Mutating an antibody Fv against a bacterial DUF5615 protein

The target was a bacterial DUF5615 domain-containing protein: MIKFLADENFNNQIVRGILRQNPDIDLVRVQDVNLSGFDDPTVLDWAAKQERIVLTHDVATMITFAYQRIQVGLSMPGLFEVSRRVPVGLAIEEIILIAECSLEGEWEGQVRFLPLR

The starting Fv, numbered sequentially along each chain, was: VH: EVQLQESGPSLVKPSQTLSLTCSVTGDTSSLNQLSWIRKFPGNKLEYMGYINVLGSTYYHPSLKSRISITRDTSKNQYYLQLNSVTTEDTATYYCASYIGSVWGAGTTVTVSS VL: DIVLTQSPATLSVTPGDSVSLSCRASQSVNNNLHWYQQKSHESPRLLIKYIDELESGIPSRFSGSGSGTDFTLSINSVETEDFGMYFCQQSTDKPYTFGGGTKLEIK

The two are predicted to dock like this:
């Protein structure tokens, strides 16, 4: 099953809703793994080494650094951006579907915006 | 657990440099970032800046021209320098972890002629 | 800069009362809103992190709530040790900022 790292600013209601509906999903938060206060490149490097897909609301710096990793040939297991305008219930449903239906490595090098079309 | 303790002068003259040390003891493995925060007379708190475990710094824009935050990892010490102080820099200075789970005891610095 | 406005400035209560302290942000702070207590002659102490997560060792009579720009620290059945200053802090946008504080004092 694919694994996630939620960015420090990622909405806690989404995280709690995911784990409530499927407690087997491996999702940790930046603040849960002692990464609070680190810059985006460090968070992305940790996520890559842990084979975790990053969940974020940030359309600017996090995505920019994710593309920079790809550009230089570094591993980037995936990044999903969720707009703050996406309803919490829809975000939960989409992330659970991705977790349950994706193959390992499917999202390598991809930056995607949720919900998927 | 980690403990933090500030040390330095309690009185500094205007135009001089304020230099403070934060000494760190205990288990430092969770100290990703060391922040300097000051409390002015009247209970106003200001976040001055930080240095993280990788040596990256952040400074409050209003202080950027006169502040320096550094560290000596071999001594487990962190340093605050604030140049060209005025009476408005009179405050209690704290070092703290990110999200303030650990704070030093604080050191009160008066800037006076 | 994100301005955090705390109200009331002073709250006078009798031990045993339940109280709510308000913190309002000038723009959304998402999750990154934290609450501190500072008693006379002591350093600040973290009570609540990330809106509603109780810090280890903090009594369960403390709780946090809110979203977006409006946040509340609640103390159920205030004890004599709870009197002091309370500050909210945001770490969403730099510069990180604190509220002006609420003084909780004995009636």
């Amino acid at each position: 099953m694919i694994k996630f790292l939620a960015d420090e600013n990622f909405n806690n209601q989404i995280v709690r809703g995911i784990l409530r509906q499927n407690p087997d999903i491996d999702l940790v938060r930046v603040q849960d793994v002692n990464l609070s206060g680190f810059d985006d490149p460090t968070v992305l490097d940790w996520a890559a080494k842990q084979e975790r897909i990053v969940l974020t609301h940030d359309v600017a710096t996090m995505i920019t650094f994710a593309y920079q990793r790809i550009q230089v040939g570094l591993s980037m297991p995936g990044l999903f951006e969720v707009s703050r305008r996406v309803p919490v219930g829809l975000a939960i449903e989409e992330i659970i579907l991705i977790a349950e239906c994706s193959l390992e490595g499917e999202w390598e090098g991809q930056v995607r915006f949720l919900p998927l079309r | 657990e980690v403990q933090l303790q500030e040390s330095g002068p309690s009185l500094v003259k205007p135009s001089q440099t304020l230099s403070l040390t934060c000494s760190v003891t205990g288990d430092t493995s969770s100290l990703n970032q060391l922040s300097w925060i000051r409390k002015f007379p009247g209970n106003k708190l200001e976040y001055m800046g930080y240095i993280n475990v990788l040596g990256s710094t952040y400074y409050h824009p209003s202080l950027k021209s006169r502040i320096s935050i550094t560290r000596d990892t071999s001594k487990n010490q962190y340093y605050l320098q604030l140049n060209s102080v005025t009476t408005e820099d009179t405050a209690t200075y704290y070092c703290a972890s990110y999200i303030g789970s650990v704070w030093g005891a604080g050191t009160t610095v008066t800037v006076s002629s | 800069d994100i301005v955090l406005t705390q109200s009331p400035a002073t709250l006078s209560v009798t031990p045993g009362d339940s109280v709510s302290l308000s913190c309002r942000a000038s723009q959304s702070v998402n999750n990154n809103l934290h609450w501190y207590q500072q008693k006379s002659h002591e350093s600040p102490r973290l009570l609540i992190k990330y809106i509603d997560e109780l810090e280890s060792g903090i009594p369960s009579r403390f709780s946090g709530s809110g979203s977006g720009t409006d946040f509340t620290l609640s103390i159920n059945s205030v004890e004599t040790e709870d009197f002091g200053m309370y500050f909210c802090q945001q770490s969403t946008d730099k510069p990180y900022t604190f509220g002006g504080g609420t003084k909780l004092e004995i009636k």

Nothing was measured in a lab, so every structure and every effect on binding here is a model's prediction.

The heavy-chain S29R variant probably bound far less strongly than the starting design. S29, in CDR-H1, had hydrogen-bonded to target N34 through its backbone. With arginine there, the model could not place the antibody reliably, and a backbone contact alone does not explain why. The starting design remained the template, the best design so far and the base for the next mutations.

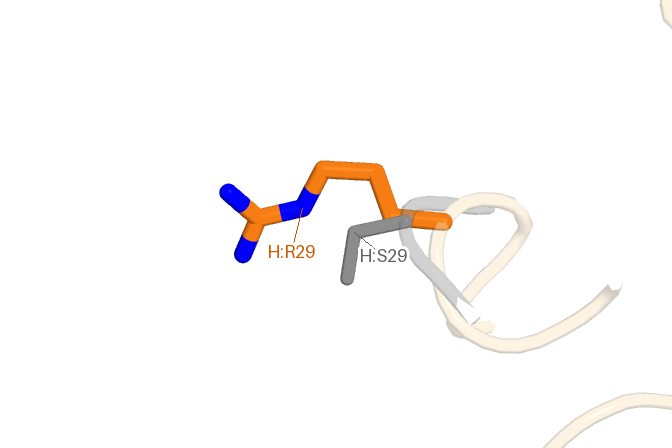
Heavy-chain S29R, with the old side chain gray and the new one orange; target residues, blue in the close-ups, are too distant to be drawn here. Throughout, dashed lines are the polar contacts of just the one model drawn; a bond that most other predictions lack is treated as absent in the text.

Predicted affinity for heavy-chain N32F/light-chain N30K fell far below the template's. Heavy-chain N32 had hydrogen-bonded to target N34 and rested against F38, while light-chain N30 had bonded to the backbone of target N9. Phenylalanine cannot replace an amide's hydrogen bonds, but no dependable complex emerged, and neither mutation could be blamed alone.

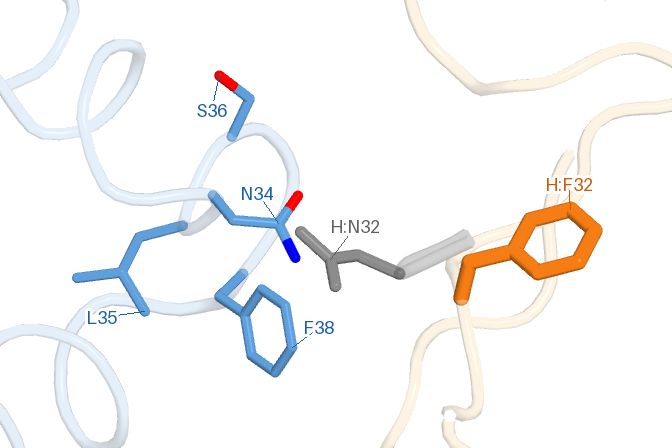
Heavy-chain N32F, laid onto the template's pose, with target N34, L35, S36 and F38.

Bearing light-chain N31Q/N32K, the antibody was predicted to bind more strongly. In CDR-L1, the longer glutamine kept the hydrogen bonds to target N12 and to the backbone of F10 and N12, and now also lay against N9 and N11. The lysine traded a hydrogen bond to target N9 for a salt bridge with E8. Nearby, light-chain E53 gained a hydrogen bond to target N12 and lost its salt bridge with R16. Either the closer fit or the new charge pair could have helped, and this design became the template.

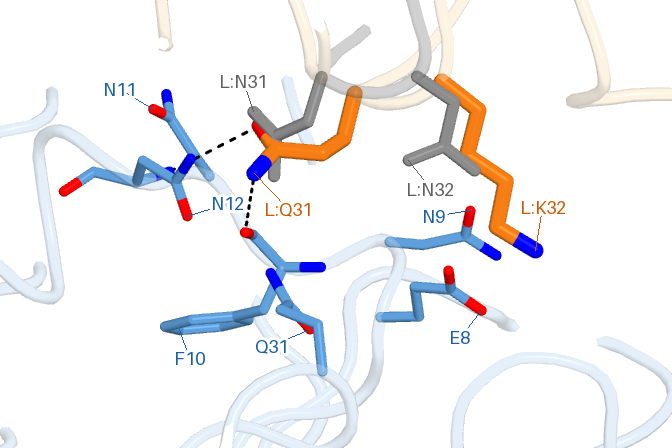
Light-chain N31Q/N32K with target E8, N9, F10, N11, N12 and Q31.

The light-chain Q31F variant probably bound much more weakly. The glutamine's amide had been hydrogen-bonding to target N12 and the neighbouring backbone. A bulky ring offers those polar groups no partner, which may be why the model found no convincing way to dock this design.

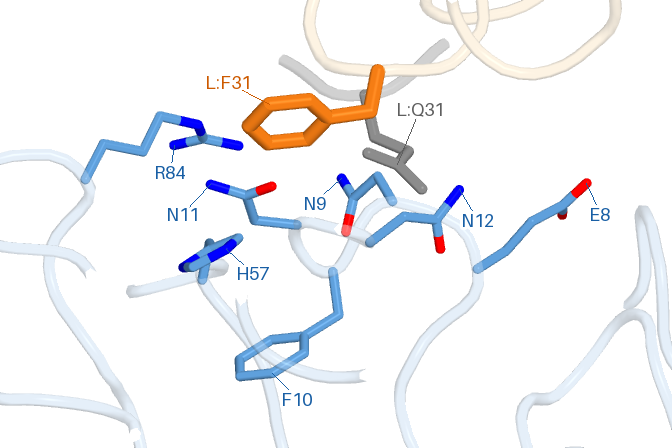
Light-chain Q31F with target E8 through N12, H57 and R84.

With light-chain N30Q/T92E, computed affinity improved over the template. Light-chain Q30 stayed against target N9 but exchanged a hydrogen bond to that residue's backbone for one to R84. In CDR-L3, T92 had made no lasting contact, whereas glutamate reached target N9 with a hydrogen bond. Other contacts shifted too: light-chain Q31 gained a bond to the backbone of target E8, heavy-chain N52 met target F38, and heavy-chain Q33 let go of target G37. The longer polar side chains plausibly suited this patch, though their contributions could not be separated. Both were carried forward.

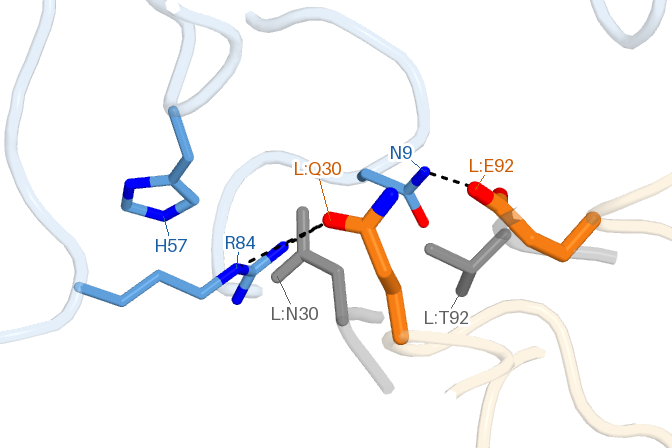
Light-chain N30Q/T92E with target N9, H57 and R84.

Carrying light-chain Y50I, the antibody was expected to bind far less strongly. This CDR-L2 tyrosine had hydrogen-bonded to target E8 and S36 while pressing against target E8 and Q31. Isoleucine has neither the hydroxyl nor the flat ring, a likely reason the modelled complex became uncertain.

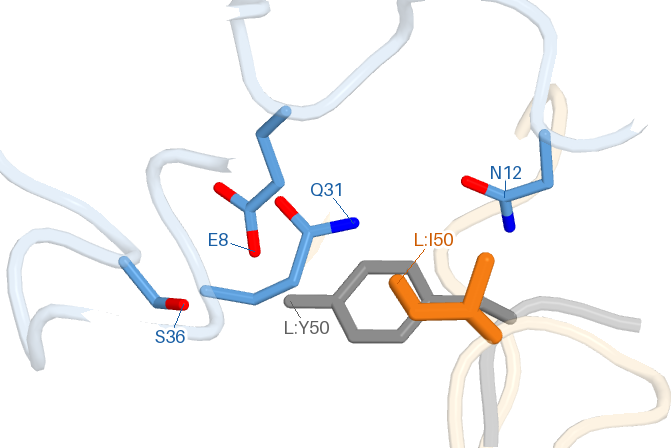
Light-chain Y50I with target E8, N12, Q31 and S36.

The heavy-chain Q33R/light-chain Y50W variant probably bound much less tightly. Heavy-chain Q33 had only grazed target S36, while light-chain Y50 had been bonded to target E8 and S36. Tryptophan is aromatic too, but it is larger and lacks the hydroxyl. That may have mattered, although there was no trustworthy structure to inspect and the arginine could also have been responsible.

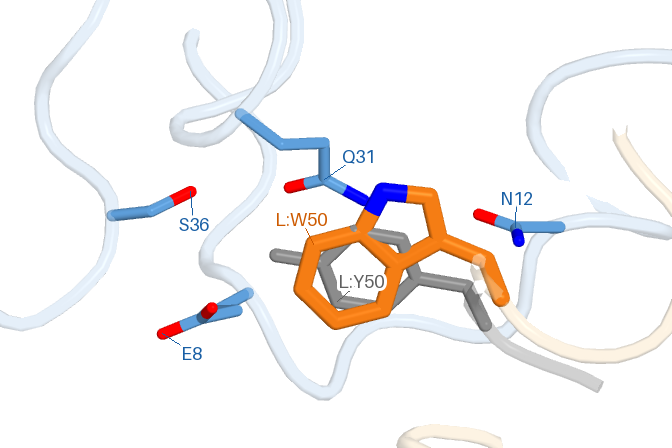
Light-chain Y50W with target E8, N12, Q31 and S36.

For heavy-chain Y98F, predicted affinity rose above the template's. This CDR-H3 ring lay against target S36 and G37 both before and after. The tyrosine had hydrogen-bonded to target E8 in the starting design but no longer did so in the template, so removing its hydroxyl may have spared the cost of burying an unpartnered polar group. Heavy-chain Q33 also gained a hydrogen bond to the backbone of target S36, while light-chain D52 lost one to target Q13. The mutation joined the template.

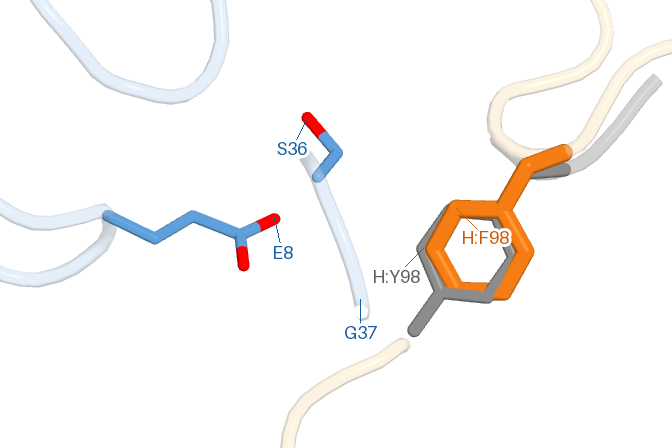
Heavy-chain Y98F with target E8, S36 and G37.

With heavy-chain I99L/light-chain K32T, the antibody was modelled as binding far more weakly. Heavy-chain I99 had only brushed target S36, and leucine made no persistent contact. The light-chain threonine still touched target N9 but could not keep the lysine's salt bridge with E8. That lost charge pair is the obvious suspect, though it was not tested alone, and heavy-chain N32 also lost its hold on target N34.

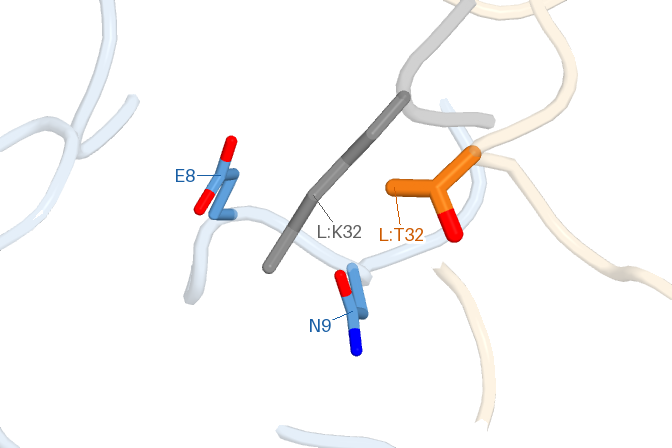
Light-chain K32T with target E8 and N9.

The light-chain Q30R variant probably bound far less strongly. Arginine still rested on target N9, but where glutamine had hydrogen-bonded to target R84, one positive charge now sat close to another. Repulsion is the likely explanation, and light-chain Q31 also lost a hydrogen bond to target N12.

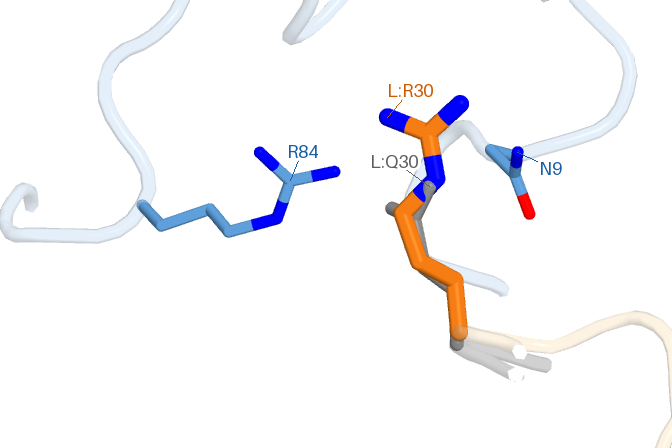
Light-chain Q30R with target N9 and R84.

Computed affinity for heavy-chain L54Y/light-chain Q31K dropped below the template's. In CDR-H2, tyrosine kept the leucine's contact with target F38 and added T42. The lysine still bonded to the backbone of target E8 and F10, but it lost the hydrogen bonds to N12 and brought a positive charge near R29. The salt bridge between light-chain D52 and target R16 also disappeared. These light-chain losses could account for the drop, leaving the tyrosine's own effect unknown.

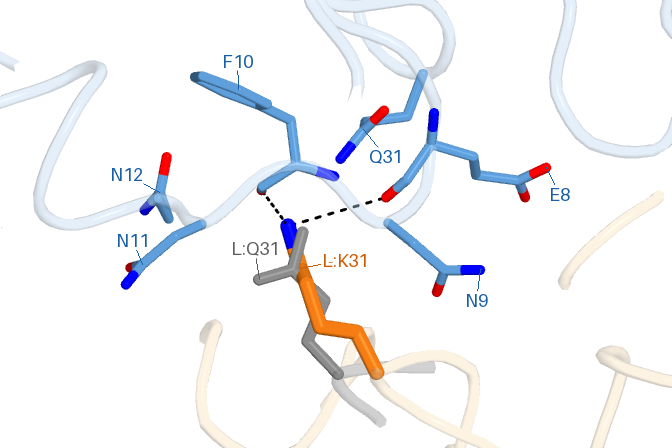
Light-chain Q31K with target E8 through N12 and Q31.

Bearing light-chain E53Q, the antibody was predicted to bind less strongly. The CDR-L2 glutamate had formed salt bridges with target R16 and R29 in the template. Glutamine, similar in shape but neutral, kept only the hydrogen bond to target N12. New bonds from light-chain Y50 and D52 to N12 apparently did not compensate, suggesting that the charge itself mattered.

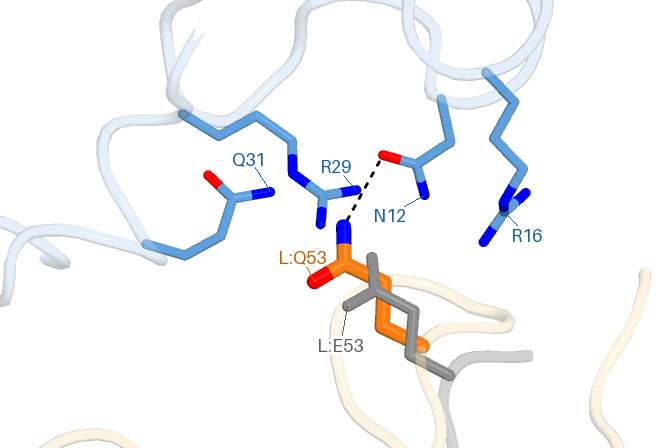
Light-chain E53Q with target N12, R16, R29 and Q31.

The heavy-chain S30E/light-chain Y50I variant probably bound much more weakly. Heavy-chain S30 had made only glancing contact with target N34, while replacing the tyrosine again removed a partner for target E8 and S36. The model could not settle on a binding mode. Y50I had done similar damage alone, so this said little about S30E.

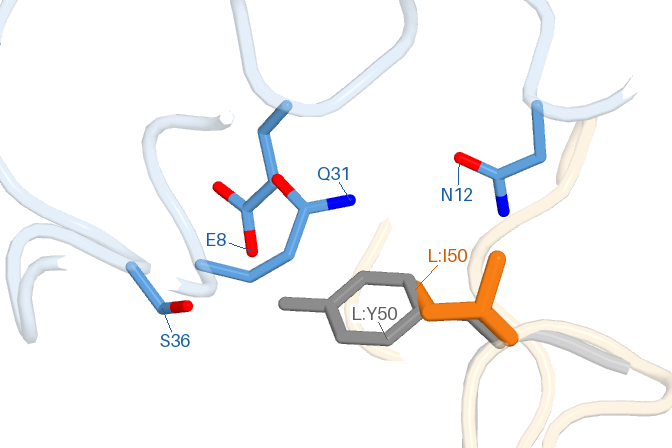
Light-chain Y50I, laid onto the template's pose, with target E8, N12, Q31 and S36.

For light-chain K32Y, predicted affinity fell steeply. The lysine had lain along target E8 and N9 and paired with the charge of E8. A rigid, neutral tyrosine cannot form that salt bridge, and no reliable complex was found. Together with the K32T-containing design, this pointed to a preference for positive charge here.

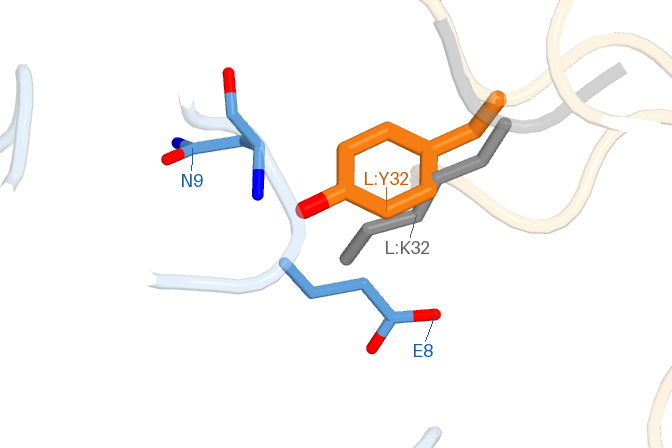
Light-chain K32Y with target E8 and N9.

Carrying heavy-chain S30R/L54D, the antibody was expected to bind far less strongly. The arginine, like the serine before it, hardly reached target N34. Aspartate lost the leucine's contact with target F38, and heavy-chain Q33 came away from target F38 and S36. A short, charged side chain is a poor partner for an aromatic ring, which makes L54D the likelier cause, although it was not tested separately.

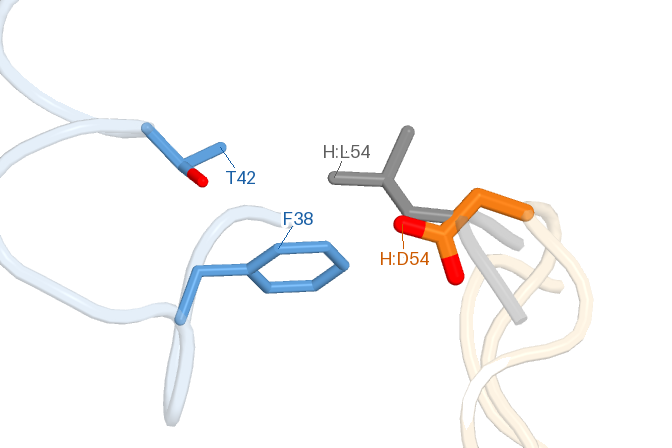
Heavy-chain L54D with target F38 and T42.

The best design overall combined heavy-chain Y98F with light-chain N30Q/N31Q/N32K/T92E. It was predicted to bind far more strongly than the starting design, and its interface was modelled with confidence.

Its sequence was: VH: EVQLQESGPSLVKPSQTLSLTCSVTGDTSSLNQLSWIRKFPGNKLEYMGYINVLGSTYYHPSLKSRISITRDTSKNQYYLQLNSVTTEDTATYYCASFIGSVWGAGTTVTVSS VL: DIVLTQSPATLSVTPGDSVSLSCRASQSVQQKLHWYQQKSHESPRLLIKYIDELESGIPSRFSGSGSGTDFTLSINSVETEDFGMYFCQQSEDKPYTFGGGTKLEIK

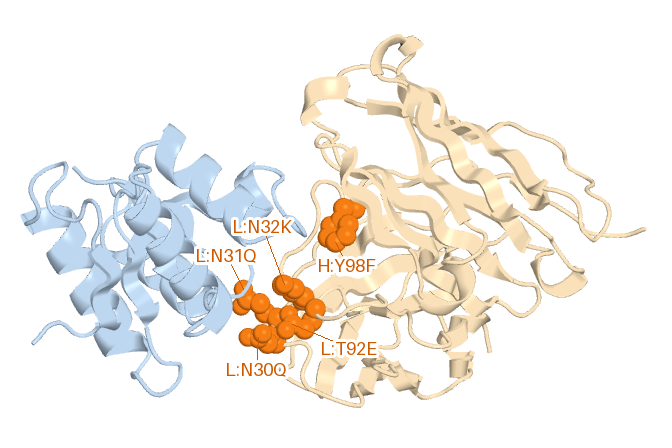
The whole final complex, with the target pale blue, the antibody pale orange and the side chains that differ from the start as orange spheres.

Against this target, the predictions favored a polar light chain with well-matched charges. That meant glutamines at light-chain 30 and 31 to engage target R84 and the stretch from E8 to N12, and glutamate at light-chain 92 to reach target N9, although these arrived in paired mutations. It also meant light-chain K32 opposite target E8, acidic light-chain D52 and E53 facing the basic patch of target R16 and R29, and light-chain Y50 bonding to target E8 and S36.

On the heavy chain, the predictions favored mostly close packing, with F98 against target S36 and G37, and N32, Q33, N52, V53 and L54 gathered around target F38. The amides of heavy-chain N32 and Q33 also bonded to the target's backbone. The designs predicted to bind more weakly suggest avoiding positive charge at light-chain 30 and 31, a nonpolar ring in place of a hydrogen-bonding amide, loss of charge at light-chain 32 or 53, replacement of light-chain Y50, arginine at heavy-chain 29 and, probably, an acid at heavy-chain 54.